# Designing a minibinder against HypA

A phenylalanine sits in a loop of the hydrogenase maturation factor HypA from Planctomycetota, close to a leucine and an isoleucine-bearing strand. This is the site that a helical, 74-residue minibinder is modelled against. Every structure and outcome here comes from computation, and none from an experiment.

Target sequence: MSIVEALIEQVEGEVARAGAAGKVTRLSLSIGRLSGVQPDSIRFAFELLSPGTLVENAALEIEEPPAVCVCAGCGARTELDDFCLECPSCGSRDISIQGGREMLLQTIDLDEE

Starting binder: GPSSEELEELFEEFLDEAEEEFEEIEDIEEAIDILFNKFLRFLIENGVSDKDAKKLMGRFNFVLLEMARRRRRQ

This is the structural model for those sequences.
């Protein structure tokens, strides 16, 4: 999986830039519900690719923030689990979709060796 | 609505401009929000069906994530 390989490289780079030592014990990710990235696929690939790296045996924690549809027509703010072209409340197309599209490494926890 | 060929041309046209604009916006998360919504508006204005729009929005968001990943490594 190229996404998880990139994630592991990102972790290695961040640890190196911080001058840190030790094993990674926990990684926290934010994967928005409209990102197109499936958390279960990430977990599966992580189990396959993490052995032999500094994230071997690290706990992988994933939050899945929703997106919000903000309607200029009626003022409604509606949480989205799936993409929409119009306001779920009033049908207006004068909408914007906020958040819920990220795939982001949030934290890297290290043991204190 | 637009044919598959026209949809691909629409995607490529928007993508060229979006890549430049992405680099000009300082906040990466703001850049994602702005460009995602600009592409949504672009597809609506070009009469793209809901089904095709969902596919193209997914492809575009993947490109946004890749651009964000690349920029975070800079």
């Amino acid at each position: 999986m190229s996404i998880v390989e990139a994630l592991i490289e990102q972790v290695e780079g961040e640890v190196a830039r911080a001058g840190a030592a030790g094993k990674v014990t926990r990684l926290s990710l934010s994967i928005g519900r409209l990102s197109g990235v499936q958390p279960d696929s990430i977990r599966f690939a992580f189990e396959l690719l993490s052995p032999g790296t500094l994230v071997e045996n690290a706990a992988l924690e994933i939050e899945e923030p929703p997106a919000v549809c903000v309607c200029a027509g009626c003022g409604a703010r509606t949480e989205l689990d799936d993409f929409c072209l119009e306001c779920p409340s009033c049908g207006s197309r004068d909408i914007s979709i906020q958040g819920g599209r990220e795939m982001l490494l949030q934290t890297i926890d290290l043991d204190e060796e | 609505g637009p044919s598959s060929e026209e949809l691909e041309e629409l995607f490529e046209e928007f993508l060229d401009e979006a890549e430049e604009e992405f680099e000009e916006i300082e906040d990466i998360e703001e850049a994602i929000d702005i460009l995602f919504n600009k592409f949504l508006r672009f597809l609506i204005e070009n009469g793209v069906s809901d089904k095709d729009a969902k596919k193209l929005m997914g492809r575009f968001n993947f490109v946004l994530l890749e651009m964000a990943r690349r920029r975070r490594r800079q």

Mutations are always in the binder, and target residues are identified as such. Each candidate is built from and compared with the parent sequence, the best design up to that point.

## Helices 2 and 3 across the site

Does L40M+D50E strengthen the binder's hold on the target?

Result: No, predicted binding stays roughly where it is, and the parent sequence is kept. In helix 2, methionine covers the same hydrophobic patch as L40, formed by target F83, I95 and I97. In helix 3, E50 rests on target L85 as D50 does and adds a backbone hydrogen bond to it, without evident benefit.

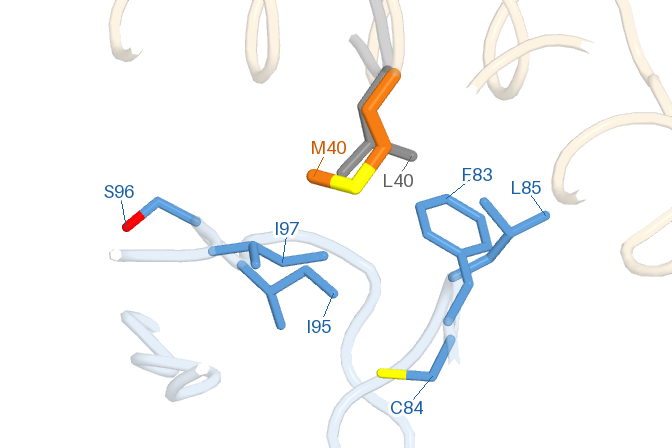
L40M is shown near target F83, L85, I95 and I97, with the old side chain gray, the new one orange and target residues blue. Throughout, dashed lines are the polar contacts of just the one model drawn; the discussion ignores those that don't recur across predictions.

Does F36S+D50P leave the binder better or worse off?

Result: Worse, by prediction. F36 in helix 2 lies against target F83, I97 and R101, a surface that serine is too small to cover, and proline could disturb helix 3. Both are only inferences, because the candidate has no reliably modelled placement.

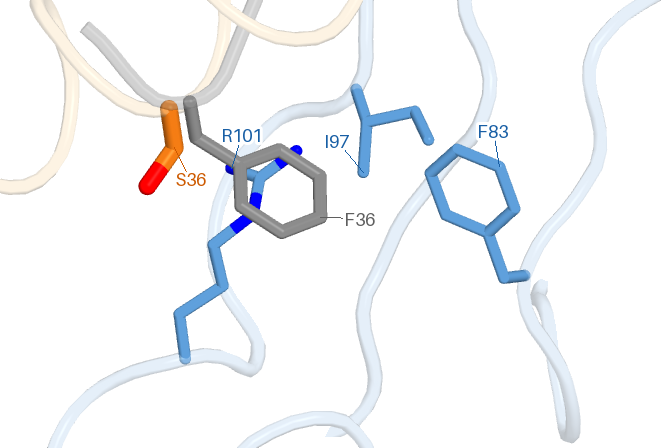
F36S is shown with target F83, I97 and R101.

Is N37M+F62Y worth pursuing?

Result: No, it is predicted to bind worse. N37 in helix 2 touches target S96 and hydrogen-bonds to the backbone of target I97, a bond methionine is poorly equipped to make. In helix 3, F62 contacts target I3, and tyrosine adds a polar hydroxyl. The modelled complex is too uncertain to show the new contacts.

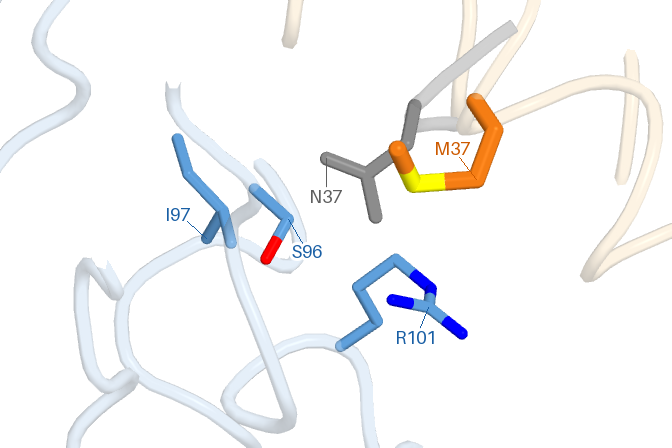
N37M is shown with target S96, I97 and R101.

## Helix 1, a binder loop and helix 3

Would E5K+S49A hurt the binder's grip?

Result: No, it is predicted to improve it greatly, and this becomes the parent sequence. Neither position 5 in helix 1 nor position 49 in a loop makes lasting contact with the target, before or after. Elsewhere, binder E29 reaches target L104, I44 reaches target R93, and L40 shifts from target F83 to L85. Binder K54 loses its salt bridge to target D82, and F62 leaves target I3. The contacts do not explain so large a gain, though an indirect effect through charge or loop shape is possible.

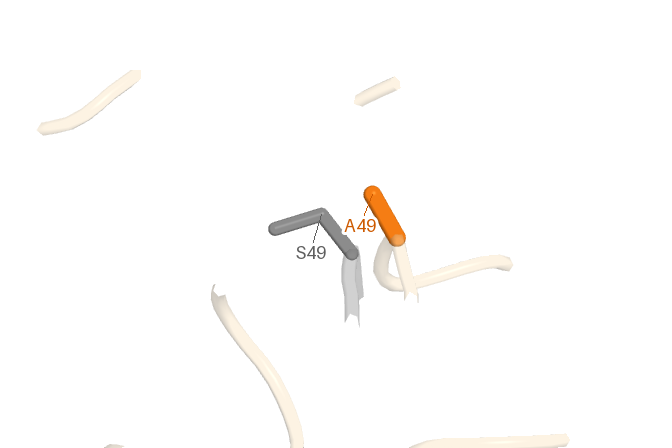
S49A is shown with no target residue near enough to draw.

Does D50V+L65I tighten binding?

Result: No, predicted binding is much weaker. In helix 3, V50 only grazes target L85, like D50, while position 65 moves from target E102 to M103. Binder F36 loses target F83, and E29 loses target L104. Valine and isoleucine branch close to the backbone and suit helices less well than leucine, which may unsettle the fit.

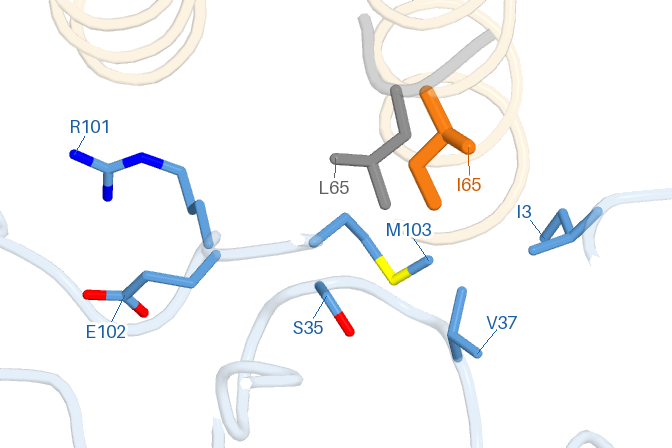
L65I is shown near target I3, S35, R101, E102 and M103.

How does K54F+R73S compare with the parent sequence?

Result: Predicted binding is worse. F54 extends the lysine's contact with target F83 to C84 and L85, but binder L40 and I44 lose target L85, as if displaced. Farther along helix 3, serine gives up R73's contact with target M1 and its salt bridge to target E9. Either mutation could be responsible.

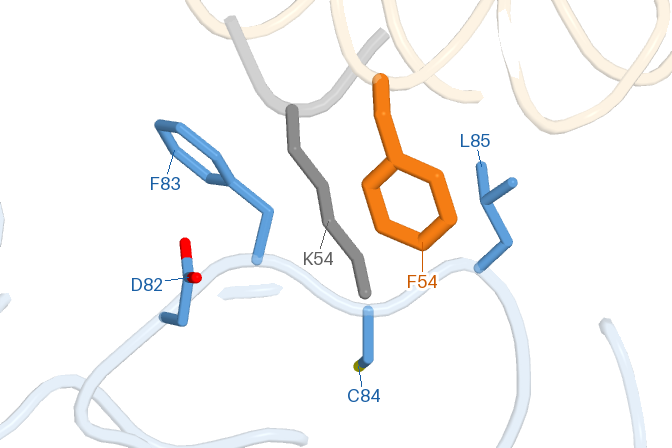
K54F is shown with target D82, F83, C84 and L85.

## Helix 2 along the target strand

Is I32D+L40M a promising candidate?

Result: No, it is expected to bind far worse. I32 only brushes target R101, whereas D32 forms a salt bridge with it. M40 keeps target L85 and I97 but loses target I95, and binder E29 leaves target L104. L40M appears harmless alongside D50E in the earlier parent sequence, so methionine alone cannot be assumed to cause the drop.

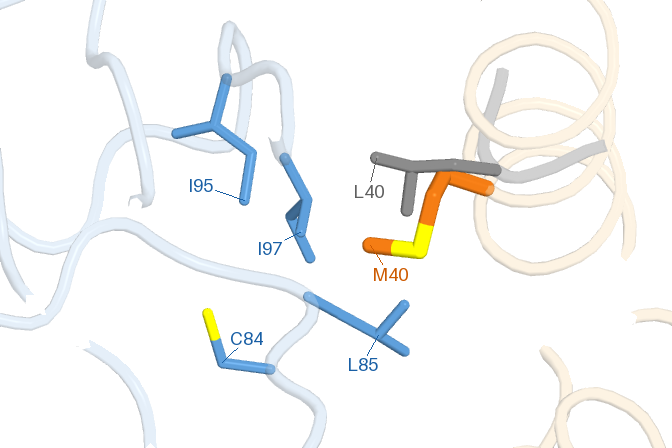
L40M is shown with target C84, L85, I95 and I97.

Would E29D+R41M loosen the binder's hold?

Result: Yes, the predicted weakening is large. The shorter D29 no longer reaches target L104. R41 hydrogen-bonds to the backbone of target R93 and I95, while methionine, with no side-chain donor, merely skims them. Binder L40 and M57 also lose target L85. Helix 2 probably depends on one or both of these long polar side chains.

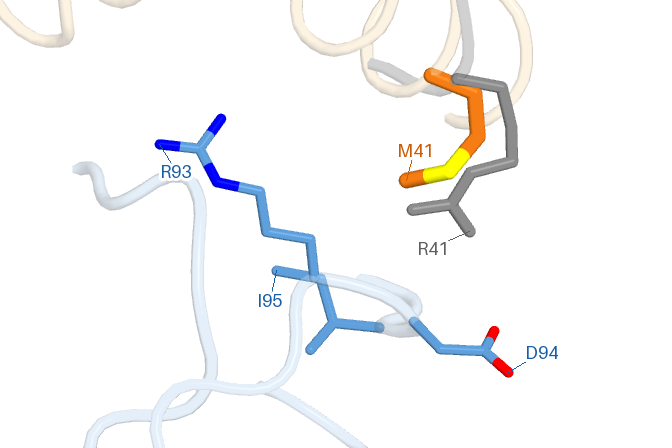
R41M is shown with target R93, D94 and I95.

## Around the target's loops and helix

Does M57I+R72P improve the grip?

Result: No, modelled binding weakens sharply. M57 in helix 3 spans target F83 and L85, but the shorter isoleucine reaches only F83. Proline loses R72's faint contacts with target Q10, M103 and L104 and may distort the helix. Binder N61 also loses its hydrogen bond to the backbone of target R101.

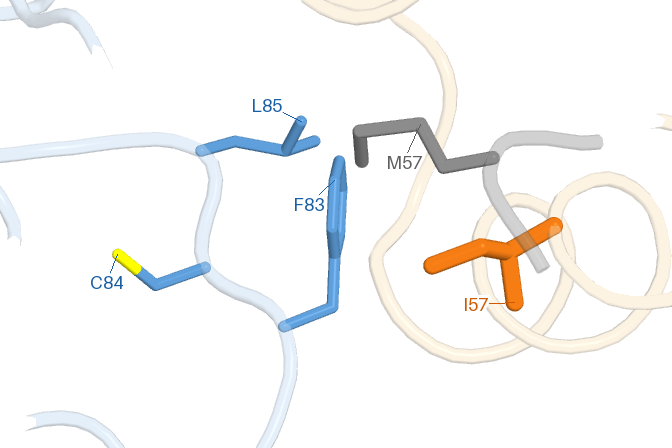
M57I is shown with target F83, C84 and L85.

Is the binder better or worse with D33F+R72S?

Result: Far worse, in the prediction. D33 in helix 2 forms a salt bridge with target R101, which phenylalanine cannot replace. R72 touches the target only lightly, so the lost charge pair is the likelier cause. No dependable bound arrangement emerges to check this.

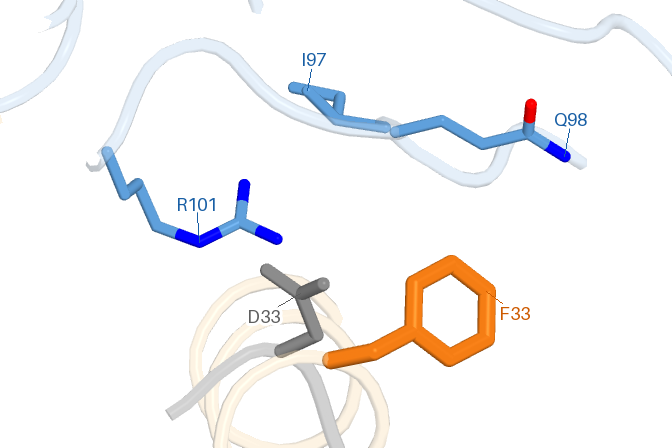
D33F is shown with target I97, Q98 and R101.

Is K54V+R69L worth taking further?

Result: No, its computed binding is much worse. Valine loses K54's contact with target F83, presumably for lack of reach. Later in helix 3, L69 sits against target A6, whereas R69 sits against target I3. Binder A53 and M57 lose target L85, and N61 loses its backbone hydrogen bond to target R101.

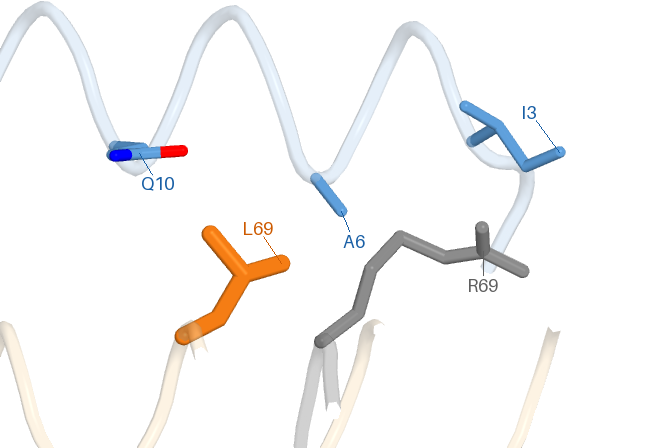
R69L is shown with target I3, A6 and Q10.

Would D50W+L65Y harm binding?

Result: Yes, it is predicted to weaken it considerably. W50 covers target F83 and L85, where D50 hardly makes contact, and Y65 trades target E102 for M103. Meanwhile binder F36 loses target F83, and L40 and A53 lose target L85. The added bulk seems to rearrange the existing packing instead of reinforcing it.

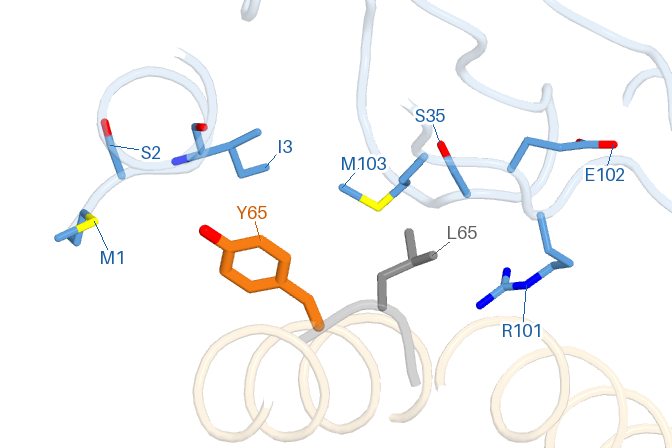
L65Y is shown near target I3, S35, R101, E102 and M103.

## The middle of helix 2 and the facing helix 3

Does F36Y+N37T strengthen binding?

Result: No, a much weaker hold is predicted. T37 preserves the contact with target S96 and the backbone hydrogen bond to target I97. Y36 keeps target I97 and R101 but loses F83, perhaps because its hydroxyl suits that hydrophobic spot poorly. Binder R41 gains a salt bridge to target D94 while losing its hydrogen bond to target R93.

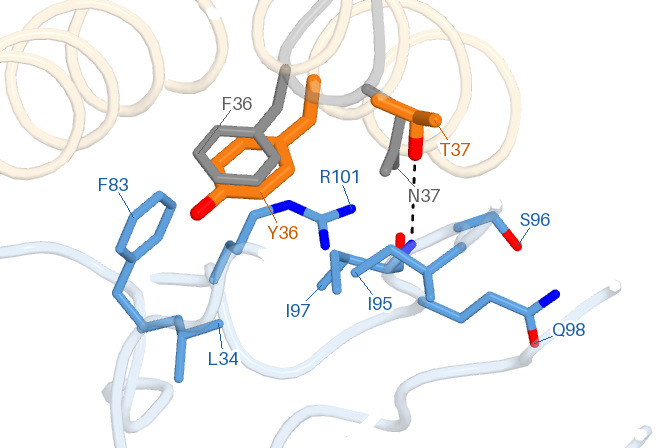
F36Y and N37T are shown near target F83, S96, I97 and R101.

Where does N37E+L65I leave the binder?

Result: Much worse off, by prediction. E37 only brushes target S96 and lacks the asparagine's hydrogen bond to the target I97 backbone. I65 again swaps target E102 for M103. Binder L40 loses target L85 and I95, and R41 loses its bond to target R93, suggesting that helix 2 sits less snugly.

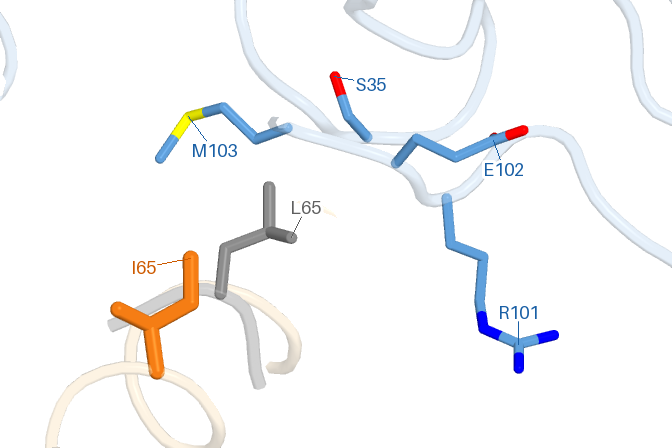
L65I is shown with target S35, R101, E102 and M103.

Does R41M+L65I merit further work?

Result: No, it is modelled to bind far worse. Methionine again forfeits the backbone hydrogen bonds to target R93 and I95. I65 gives up target E102 and only skims target S35, R101 and M103, while binder F36 loses target F83. Both mutations recur in poorer candidates, but neither is tested alone.

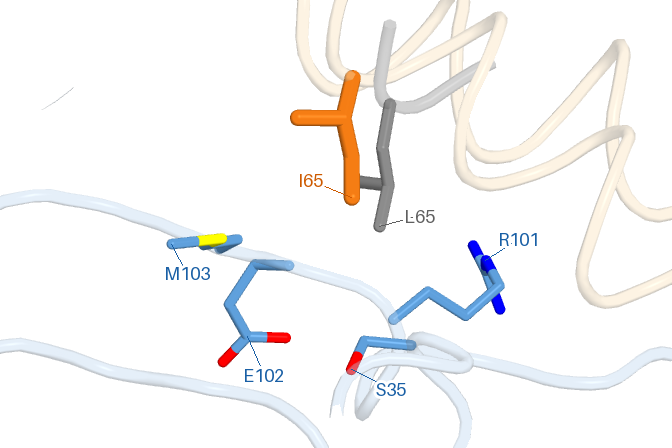
L65I is shown beside target S35, R101, E102 and M103.

Would F36Y+N37E weaken the binder's grip?

Result: Yes, a large weakening is expected. Y36 once more loses target F83. E37 touches and hydrogen-bonds to target S96 but gives up the bond to the target I97 backbone, and binder L40 loses target L85 and I95. Since F36Y+N37T keeps that backbone bond and also fares badly, tyrosine is a plausible shared cause.

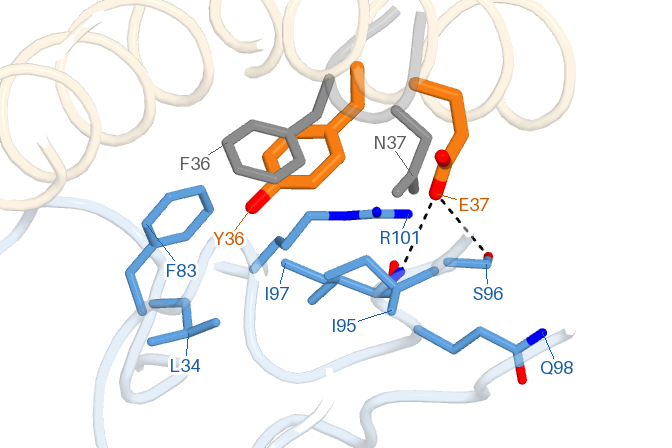
F36Y and N37E are shown near target F83, S96, I97 and R101.

## Beside the target's phenylalanine loop

Does K54N+M57L give a firmer hold?

Result: No, predicted binding falls steeply. N54 loses target F83, and L57, like isoleucine, keeps target F83 but misses L85. Binder N61 loses both its packing and its hydrogen bond with target R101. Reach may matter at both mutated positions, since none of the shorter replacements tried retains all the original contacts.

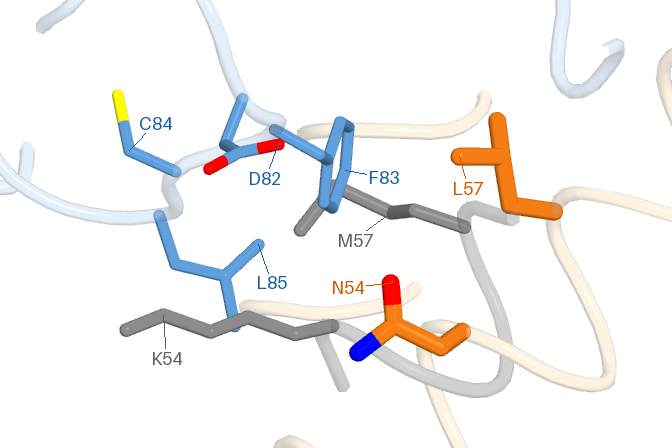
M57L and K54N are shown with target D82, F83, C84 and L85.

How does I32E+G58R fare against the parent sequence?

Result: It is predicted to bind better, and it becomes the parent sequence. E32 in helix 2 grazes target R101 just as isoleucine does. In helix 3, G58 scarcely meets target F83, whereas arginine lies against the ring and forms a salt bridge with target D82. Arginine also favors helices more than glycine does. These features make G58R the likelier contributor, although the two mutations are never separated.

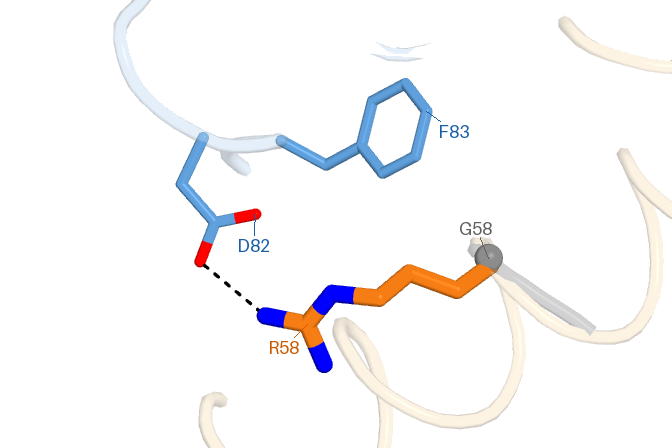
G58R is shown with target D82 and F83.

## The resulting complex

The best design overall carries E5K+S49A+I32E+G58R. It is predicted to bind far better than the starting binder, and its interface is modelled with confidence.

Final binder: GPSSKELEELFEEFLDEAEEEFEEIEDIEEAEDILFNKFLRFLIENGVADKDAKKLMRRFNFVLLEMARRRRRQ

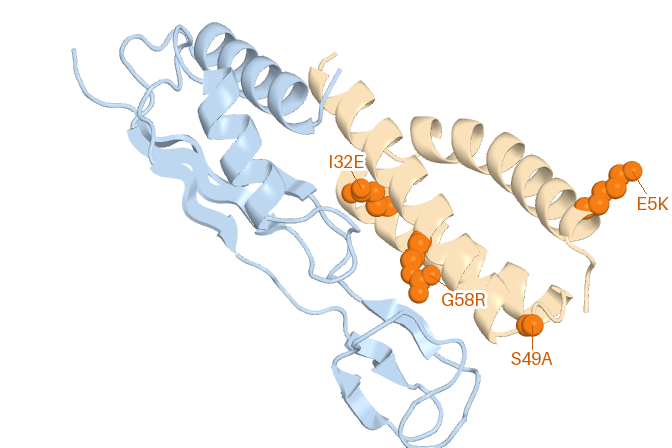
The whole final complex is shown with the target pale blue, the binder pale orange and side chains that differ from the start as orange spheres.

## What HypA wants from a binder

The predictions favor close hydrophobic packing on target F83, L85, I95 and I97. The binder supplies it with a plain aromatic ring at F36, aliphatic chains at L40 and I44, a small A53, and long flexible chains at K54 and M57.

Around that patch, they favor side chains that hydrogen-bond to the target backbone: binder N37 to target I97, R41 to target R93 and I95, and N61 to target R101. Complementary charges flank the patch, with binder D33 opposite target R101 and R58 opposite target D82. At the margins, the best design keeps E29 on target L104 and L65 on target S35, E102 and M103, while its arginines at 69, 72 and 73 meet target I3, Q10 and M1.

Because mutations come in pairs, the cautions for single positions are tentative. The predictions disfavor candidates with serine or tyrosine at binder position 36, lost hydrogen-bond donors at 37 or 41, shorter chains at 54 or 57, isoleucine or tyrosine at 65, or proline in helix 3. Extra aromatic bulk or a new salt bridge brings no predicted gain in candidates that also lose established contacts.